Side-chain changes in a minibinder against a polyketide cyclase

The target is a polyketide cyclase from Actinomycetes, or possibly one domain of it: MARLPDEVVAAIGRITIAAGDLELILAWIGADQAGGNAFEVLARPGEPVRAARGSVEFATPEYRQAYLPVVEIAAKLLAKRHAVVSAMWVSEAPDESERRWELLDDKTHVRQLVDPRALDELSRQLLEARNRLVAIVTAQLNNDPVPAP

The starting design is a 93-residue minibinder: HLEDLGKEGLERYKKARHLKRKTSFLVVEFISAGKRFAEAPSPELEEAMEGYLEEIEELEKESEPELAEFIREEREFLREVLEALVEAAEEAA

Structure prediction before any mutation:
């Protein structure tokens, strides 16, 4: 397998860390209603999102309305993370000085040009979603007003 | 009187549930900070982890004895984790 550029590898690493943090807060939210602990929920792929979706339906309407859009944003971002991590990385360049890296989606076989800035934007979005959920959880636990969107 | 006993029992239950929920959230936040510290040590992350332990200690003080013992065991374990992470970071430096 051809070596990925260092900046692409680093960007994938940042995505992985941010996604793990997002999955952990989702797992905590899900465990609140599932009767388990967050780490057991975290152990199954896809389970943090599924469990969180179920759990937020039992929140009061004000908190439920705050949670739902962020949980759905989180689900979409985690699907993008999965695509990046599981994709086949290919390079087609007639000149090695202009080599570009593409993702080959394993389901659609569509190639997408990869920009390290786009990878870092995904990492930022994952962290932002995580932080929004933490703020809602904190408000809920403190009986504080729902945070502004 | 019977209503008073039932109402008081409900409020003790609600308080215990609240303290357990806050504690488990603080454990999650401690672990998140610890994972980030292991990847890239920093004084800010160490300070955050210590802050979460302090918040857990305050919940321990608010808790009835049985719950306080449970929270204390969690806090002592997390203190050990913090010390191990800091020691590993110092050896790598």
């Amino acid at each position: 397998m051809a070596r990925l550029p260092d900046e692409v590898v680093a960007a994938i690493g940042r995505i992985t860390i941010a996604a793990g943090d997002l999955e952990l807060i989702l797992a905590w939210i899900g465990a609140d209603q599932a009767g388990g602990n967050a780490f057991e929920v975290l152990a199954r792929p896809g389970e943090p999102v599924r469990a969180a979706r179920g759990s937020v339906e039992f929140a009061t309407p004000e908190y439920r309305q705050a949670y739902l859009p962020v949980v759905e944003i989180a689900a979409k971002l985690l699907a993008k993370r999965h695509a990046v991590v599981s994709a086949m990385w290919v390079s087609e360049a007639p000149d090695e000085s202009e080599r570009r890296w593409e993702l080959l989606d394993d389901k659609t076989h569509v190639r997408q040009l990869v920009d390290p800035r786009a990878l870092d934007e995904l990492s930022r979005q994952l962290l932002e979603a995580r932080n929004r959920l933490v703020a809602i959880v904190t408000a809920q636990l403190n009986n504080d007003p729902v945070p502004a969107p | 009187h019977l209503e008073d006993l039932g109402k008081e029992g409900l409020e003790r239950y609600k308080k215990a549930r609240h303290l357990k929920r806050k504690t488990s959230f603080l454990v999650v936040e401690f672990i998140s900070a610890g994972k980030r510290f292991a990847e890239a040590p920093s004084p800010e992350l160490e300070e955050a982890m210590e802050g979460y332990l302090e918040e857990i200690e305050e919940l321990e003080k608010e808790s009835e004895p049985e719950l306080a013992e449970f929270i204390r065991e969690e806090r002592e374990f997390l203190r050990e984790v913090l010390e191990a992470l800091v020691e590993a970071a110092e050896e790598a430096a």

All structures and binding effects here are predicted by computation, and none is measured.

The site is helical. The target's Leu24, Ile25, Trp28, Phe39, Val134, Val137 and Leu141 form a hydrophobic surface, with Asp32 toward one end and Asp21 and Arg130 toward the other. The binder's first helix lays Phe25, Val28 and Ile31 on that surface, while its Arg21, Glu29 and Arg36 meet opposite charges. Each round mutates the best design so far, called the reference, and is compared with it.

What does R21E+V28L do? The variant is predicted to bind far more weakly, with no reliable placement on the target. In the reference, the binder's Arg21 forms a salt bridge with the target's Asp32, and Val28 rests against the target's Leu24 and Trp28. Glutamate probably repels Asp32, and leucine may crowd its neighbours, but this round cannot separate the effects.

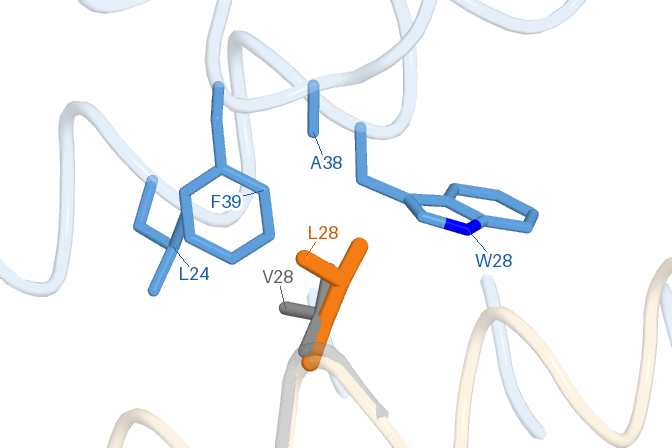
V28L overlaid on the reference pose, with the old side chain gray, the new one orange, and the target's Leu24, Trp28 and Phe39 blue. These views use one predicted model apiece and draw its polar contacts as dashes; a bond that most other predictions lack is treated as absent in the text.

What about E39A alone? This design is predicted to bind more tightly and becomes the reference. The binder's Glu39 lies against the target's Ile17, which alanine only grazes. The gain may come from removing a charge beside a hydrophobic residue, even at the price of some contact.

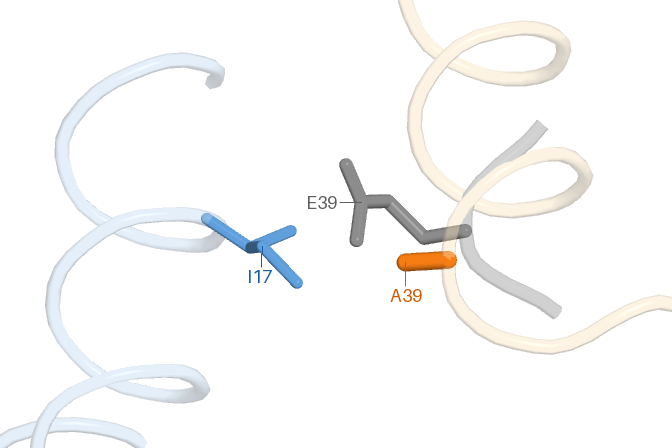
E39A beside the target's Ile17.

How does S32T+R36N fare? Far weaker binding is predicted, and the pose is uncertain. The binder's Ser32 hydrogen-bonds to the target's Asp21 and Arg130, and its Arg36 forms a salt bridge with that same aspartate. Adding a methyl group while removing a charge could disturb this polar network, though there are no dependable new contacts to confirm it.

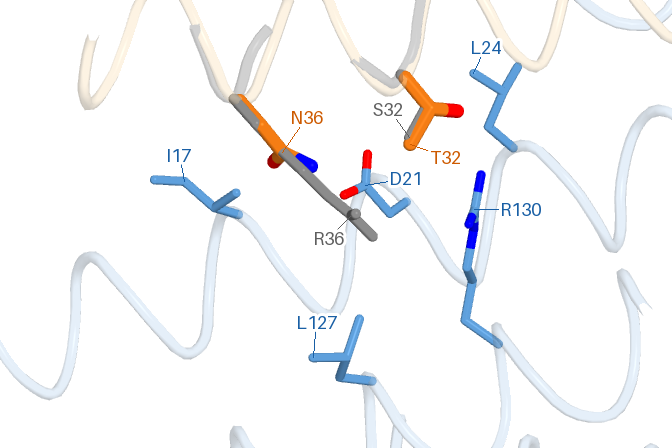
S32T+R36N overlaid on the reference pose, near the target's Asp21 and Arg130.

What happens with F25E+I31V? It is predicted to bind far more weakly, and no trustworthy complex emerges. The binder's Phe25 sits among the target's Ile25, Trp28, Val137 and Leu141, while Ile31 touches the target's Leu24 and Phe39. Burying a carboxylate in place of an aromatic ring is usually costly, making F25E the likelier cause.

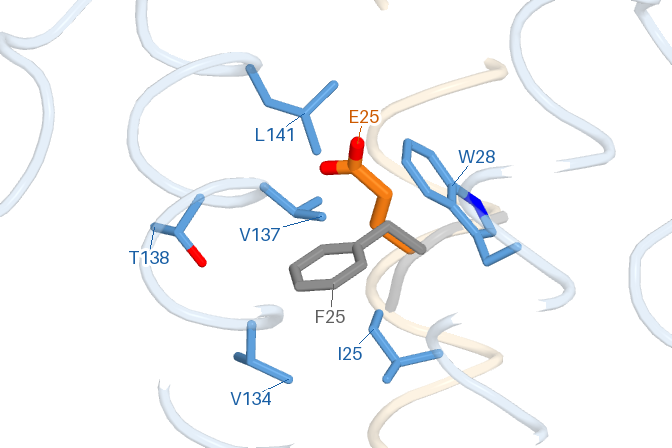
F25E overlaid on the reference pose, among the target's Ile25, Trp28, Val137 and Leu141.

And F25Y+I31L, at the same positions? Again the prediction is much weaker binding, without a settled pose. Both mutations look conservative, but tyrosine brings a hydroxyl into the hydrophobic surroundings of Phe25, and leucine changes the shape offered to the target's Leu24 and Phe39. Either could spoil the fit.

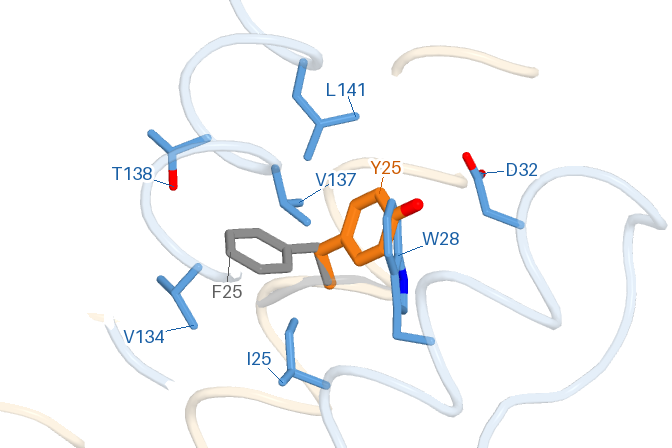
F25Y overlaid on the reference pose, with the target's Ile25, Trp28, Val137 and Leu141.

Where does E29N+S32T land? It is predicted to bind about as tightly as the reference, which stays. The binder's Glu29 forms a salt bridge with the target's Arg130 and touches Val134, whereas asparagine only hydrogen-bonds to Arg130. Thr32 leans on the target's Asp21 without serine's hydrogen bonds. The changes may each be mild, or they may offset one another.

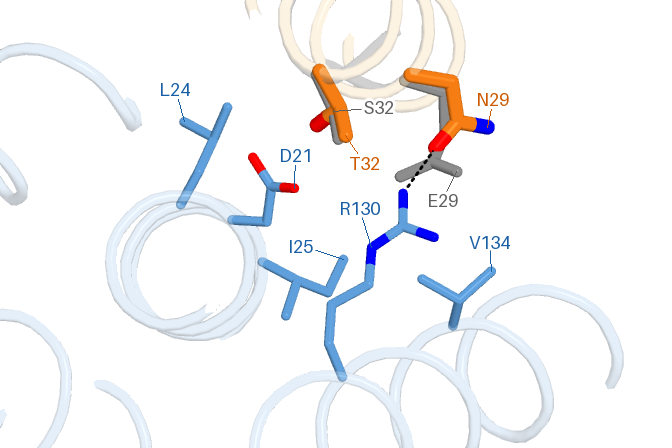
E29N+S32T with the target's Asp21, Arg130 and Val134.

What comes of K7P+S32T? The pair is predicted to bind more tightly, and both mutations carry forward. The binder's Thr32 gives up serine's hydrogen bond to the target's Asp21, keeps the one to Arg130, and nestles against both residues. Binder position 7 has no lasting target contact as lysine or proline. Threonine's extra packing may help, but so may proline's effect on the backbone.

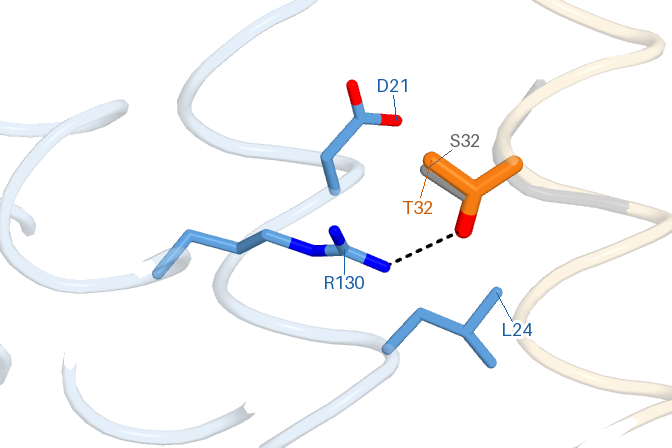
S32T with the target's Asp21, Leu24 and Arg130.

How does R21H+R36Y compare? Predicted binding is far weaker, and the binder cannot be placed with confidence. The binder's Arg21 and Arg36 pair with the target's Asp32 and Asp21, respectively. Histidine is shorter and mostly neutral, and tyrosine is bulky and uncharged, so neither is likely to replace a salt bridge.

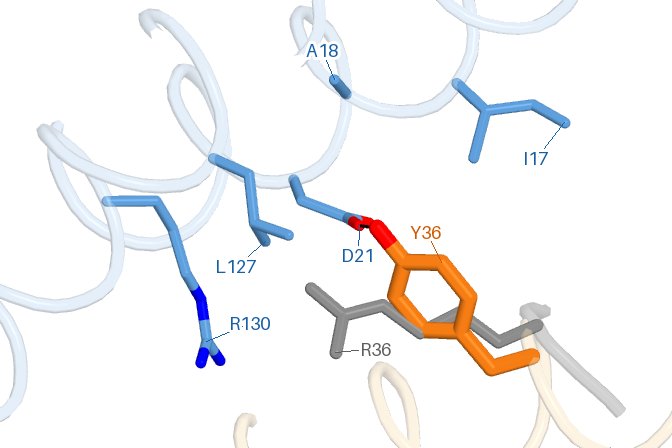
R36Y near the target's Ile17, Asp21 and Arg130.

What is the effect of R21N+E29V? This variant is predicted to bind far more weakly. The salt bridges to the target's Asp32 and Arg130 disappear: the binder's Asn21 only skims the target's Trp28, Asp32 and Leu141, and Val29 hardly reaches Arg130. The binder's Thr32 also loses its hydrogen bond. Its His18 gains packing and a backbone hydrogen bond with the target's Leu141, apparently too little to compensate.

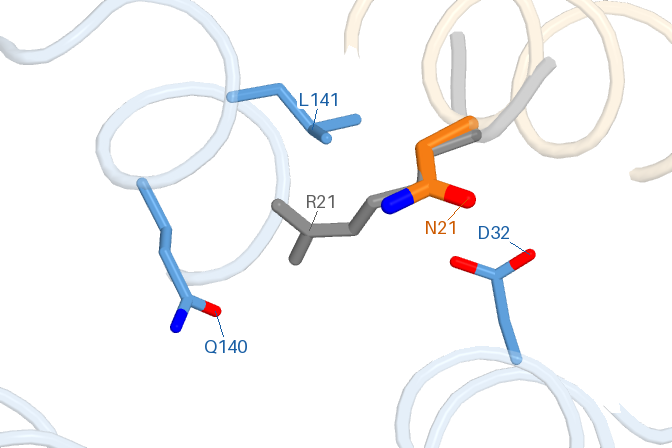
R21N with the target's Asp32, Gln140 and Leu141.

What about F25Y+K35E? Binding is expected to be far weaker, with no convincing pose. In this reference the binder's Phe25 also reaches the target's Val134, and its Lys35 forms a salt bridge with the target's Asp21. Both tyrosine variants fare poorly, which casts suspicion on the hydroxyl, but a glutamate facing Asp21 could be damaging by itself.

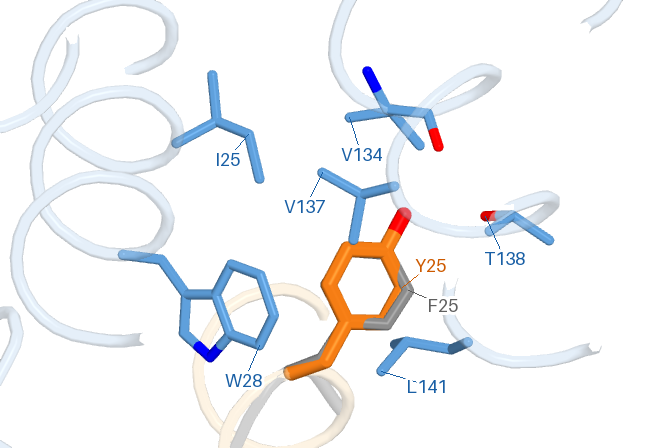
F25Y overlaid on the reference pose, beside the target's Trp28, Val134, Val137 and Leu141.

How does F25I+A39M turn out? It is predicted to bind much more weakly. Isoleucine at binder position 25 still meets the target's Trp28, Val137 and Leu141, but loses the target's Ile25 and Val134. Met39 lies against the target's Ile17 more fully than alanine does. Position 25 seems to need the ring's reach as well as hydrophobicity, although methionine may share the blame.

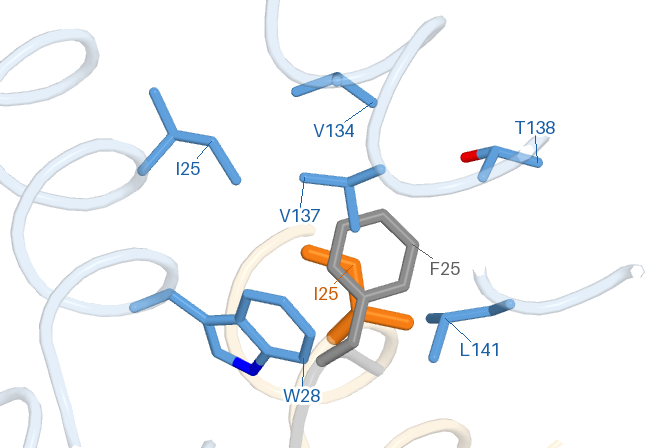
F25I among the target's Ile25, Trp28, Val134, Val137 and Leu141.

What does R36N do alone? Predicted binding is essentially unchanged, and the reference keeps Arg36. The salt bridge to the target's Asp21 becomes a hydrogen bond, and the binder's Thr32 loses its hydrogen bond to the target's Arg130. However, asparagine also removes a positive charge close to Arg130, which may balance the losses. The contacts do not explain why Thr32 and Asn36 are tolerated together here but fare so poorly without K7P.

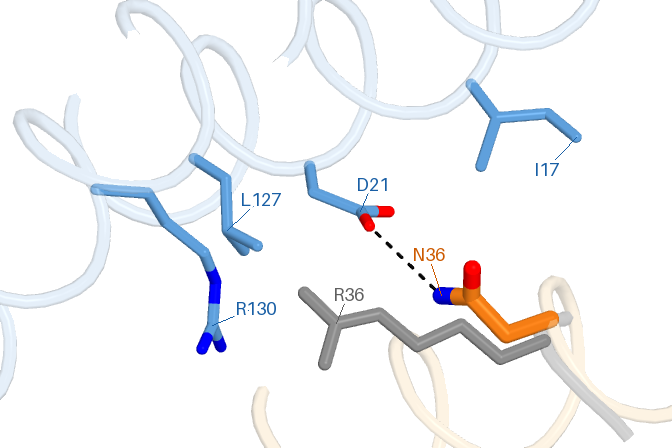
R36N near the target's Asp21 and Arg130.

Where does K22T+I31W leave things? The design is predicted to bind more weakly. The binder's Lys22 lies along the target's Leu141, which the shorter threonine scarcely reaches. Trp31 contacts the target's Phe39, as isoleucine does, so its bulk brings no new partner. Lost packing, an awkwardly large ring or both could be responsible.

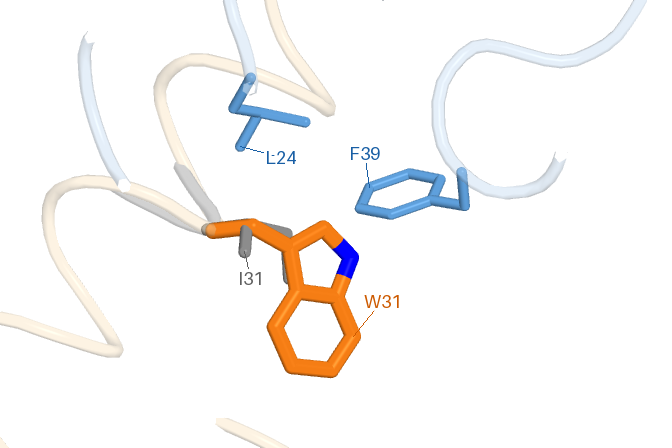
I31W with the target's Leu24 and Phe39.

What happens with I31V+F70K? Tighter binding is predicted, and this becomes the reference. The binder's Val31 meets the target's Leu24 and Phe39, where Ile31 in the outgoing reference meets only Phe39, and the binder's Val27 now reaches Phe39 too. A smaller side chain may let the helix settle more snugly. Position 70, in the binder's third helix, has no persistent target contact before or after, but an indirect contribution from F70K remains possible.

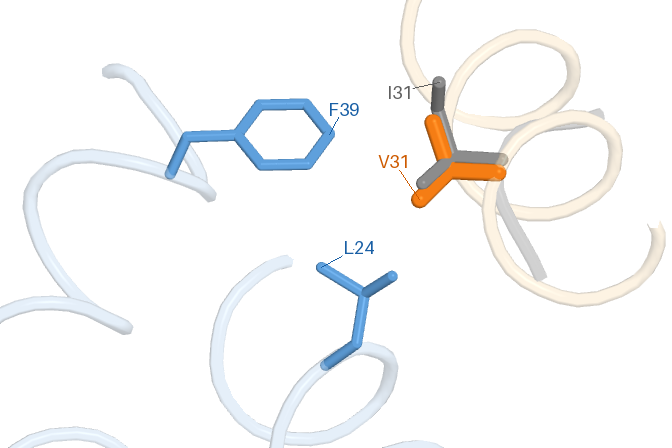
I31V with the target's Leu24 and Phe39.

How does V28L+R36K fare? It is predicted to bind far more weakly. The binder's Lys36 preserves the salt bridge to the target's Asp21, and Leu28 adds the target's Ile25 to valine's contacts with Leu24 and Trp28. Yet the binder's Phe25 and Glu29 both lose the target's Val134, and its Val27 loses the target's Phe39. Leucine may be propping the helix away from the surface, gaining a local contact at its neighbours' expense.

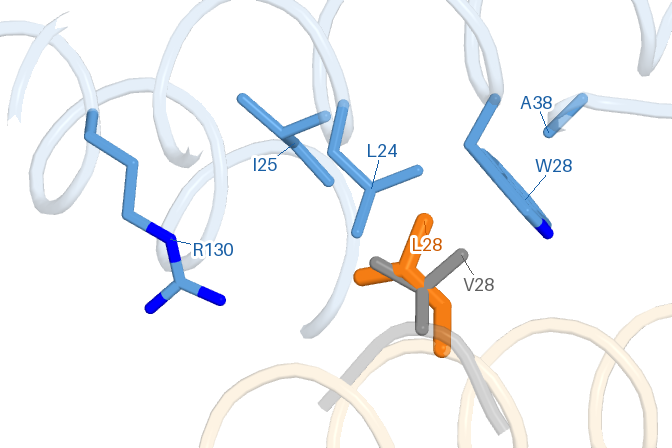
V28L with the target's Leu24, Ile25 and Trp28.

What comes of K22H+F25T? The computed result is far weaker binding, with the binder's placement in doubt. The binder's Lys22 only brushes the target's Leu141 and Asn142 in this reference, whereas Phe25 spans the hydrophobic patch. Small, polar threonine is unlikely to cover that patch, so F25T is the more plausible cause.

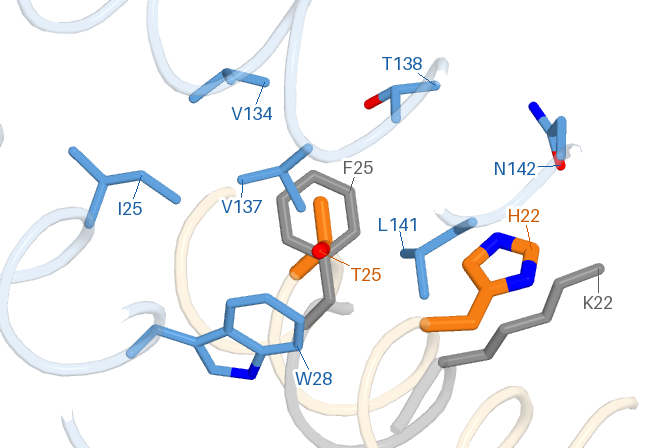
K22H+F25T overlaid on the reference pose, with the target's Trp28, Val137, Leu141 and Asn142.

And E29D+A39G? This variant is predicted to bind far more weakly. The binder's Asp29 keeps glutamate's charge but is a carbon shorter, and faint contact with the target's Arg130 replaces the salt bridge and the packing on Val134. Gly39 loses alanine's light touch on the target's Ile17, and the binder's Thr32 comes off the target's Asp21. Shorter reach probably matters, and glycine may also loosen the helix.

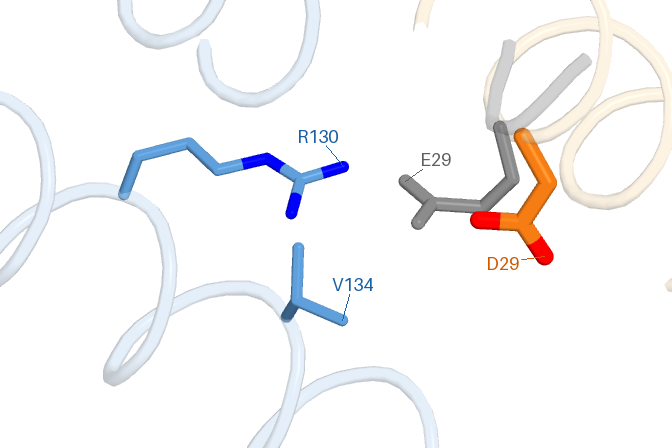
E29D with the target's Arg130 and Val134.

The best design in the series carries K7P+I31V+S32T+E39A+F70K. It has a confidently modelled interface and is predicted to bind far more tightly than the start.

Its sequence is: HLEDLGPEGLERYKKARHLKRKTSFLVVEFVTAGKRFAAAPSPELEEAMEGYLEEIEELEKESEPELAEKIREEREFLREVLEALVEAAEEAA

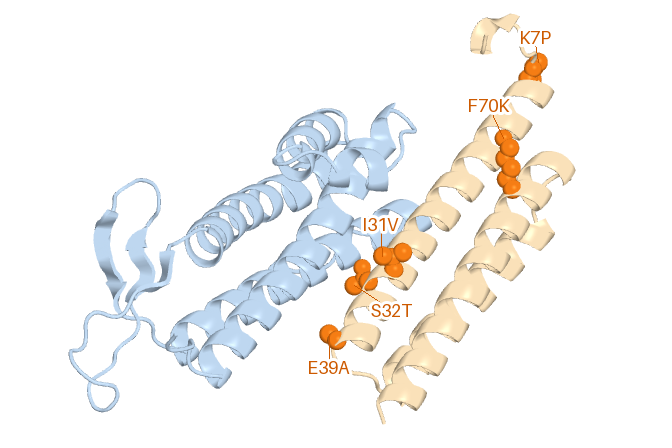
The final complex, with the target pale blue, the binder pale orange and the side chains that differ from the start as orange spheres.

Against this target, the predictions favor a helix with a closely fitted hydrophobic centre. Phenylalanine at binder position 25 covers the target's Ile25, Trp28, Val134, Val137 and Leu141, and every variant replacing it fares much worse, though always alongside another mutation. Compact valines at binder positions 27, 28 and 31 suit the surface formed by the target's Leu24, Trp28 and Phe39, while the binder's Ser24 hydrogen-bonds to that tryptophan.

Around this centre, they favor long side chains of complementary charge: the binder's Arg21 for the target's Asp32, Glu29 for the target's Arg130, and Lys35 for the target's Asp21. Threonine fits at binder position 32, position 36 accepts arginine or asparagine in the presence of Pro7, and alanine beats glutamate at 39. Since most mutations come in pairs, the cautions are inferences: avoid acidic residues facing the target's aspartates, shorter side chains at binder positions 21 and 29, polar or smaller ones at 25, and extra bulk at 28 and 31.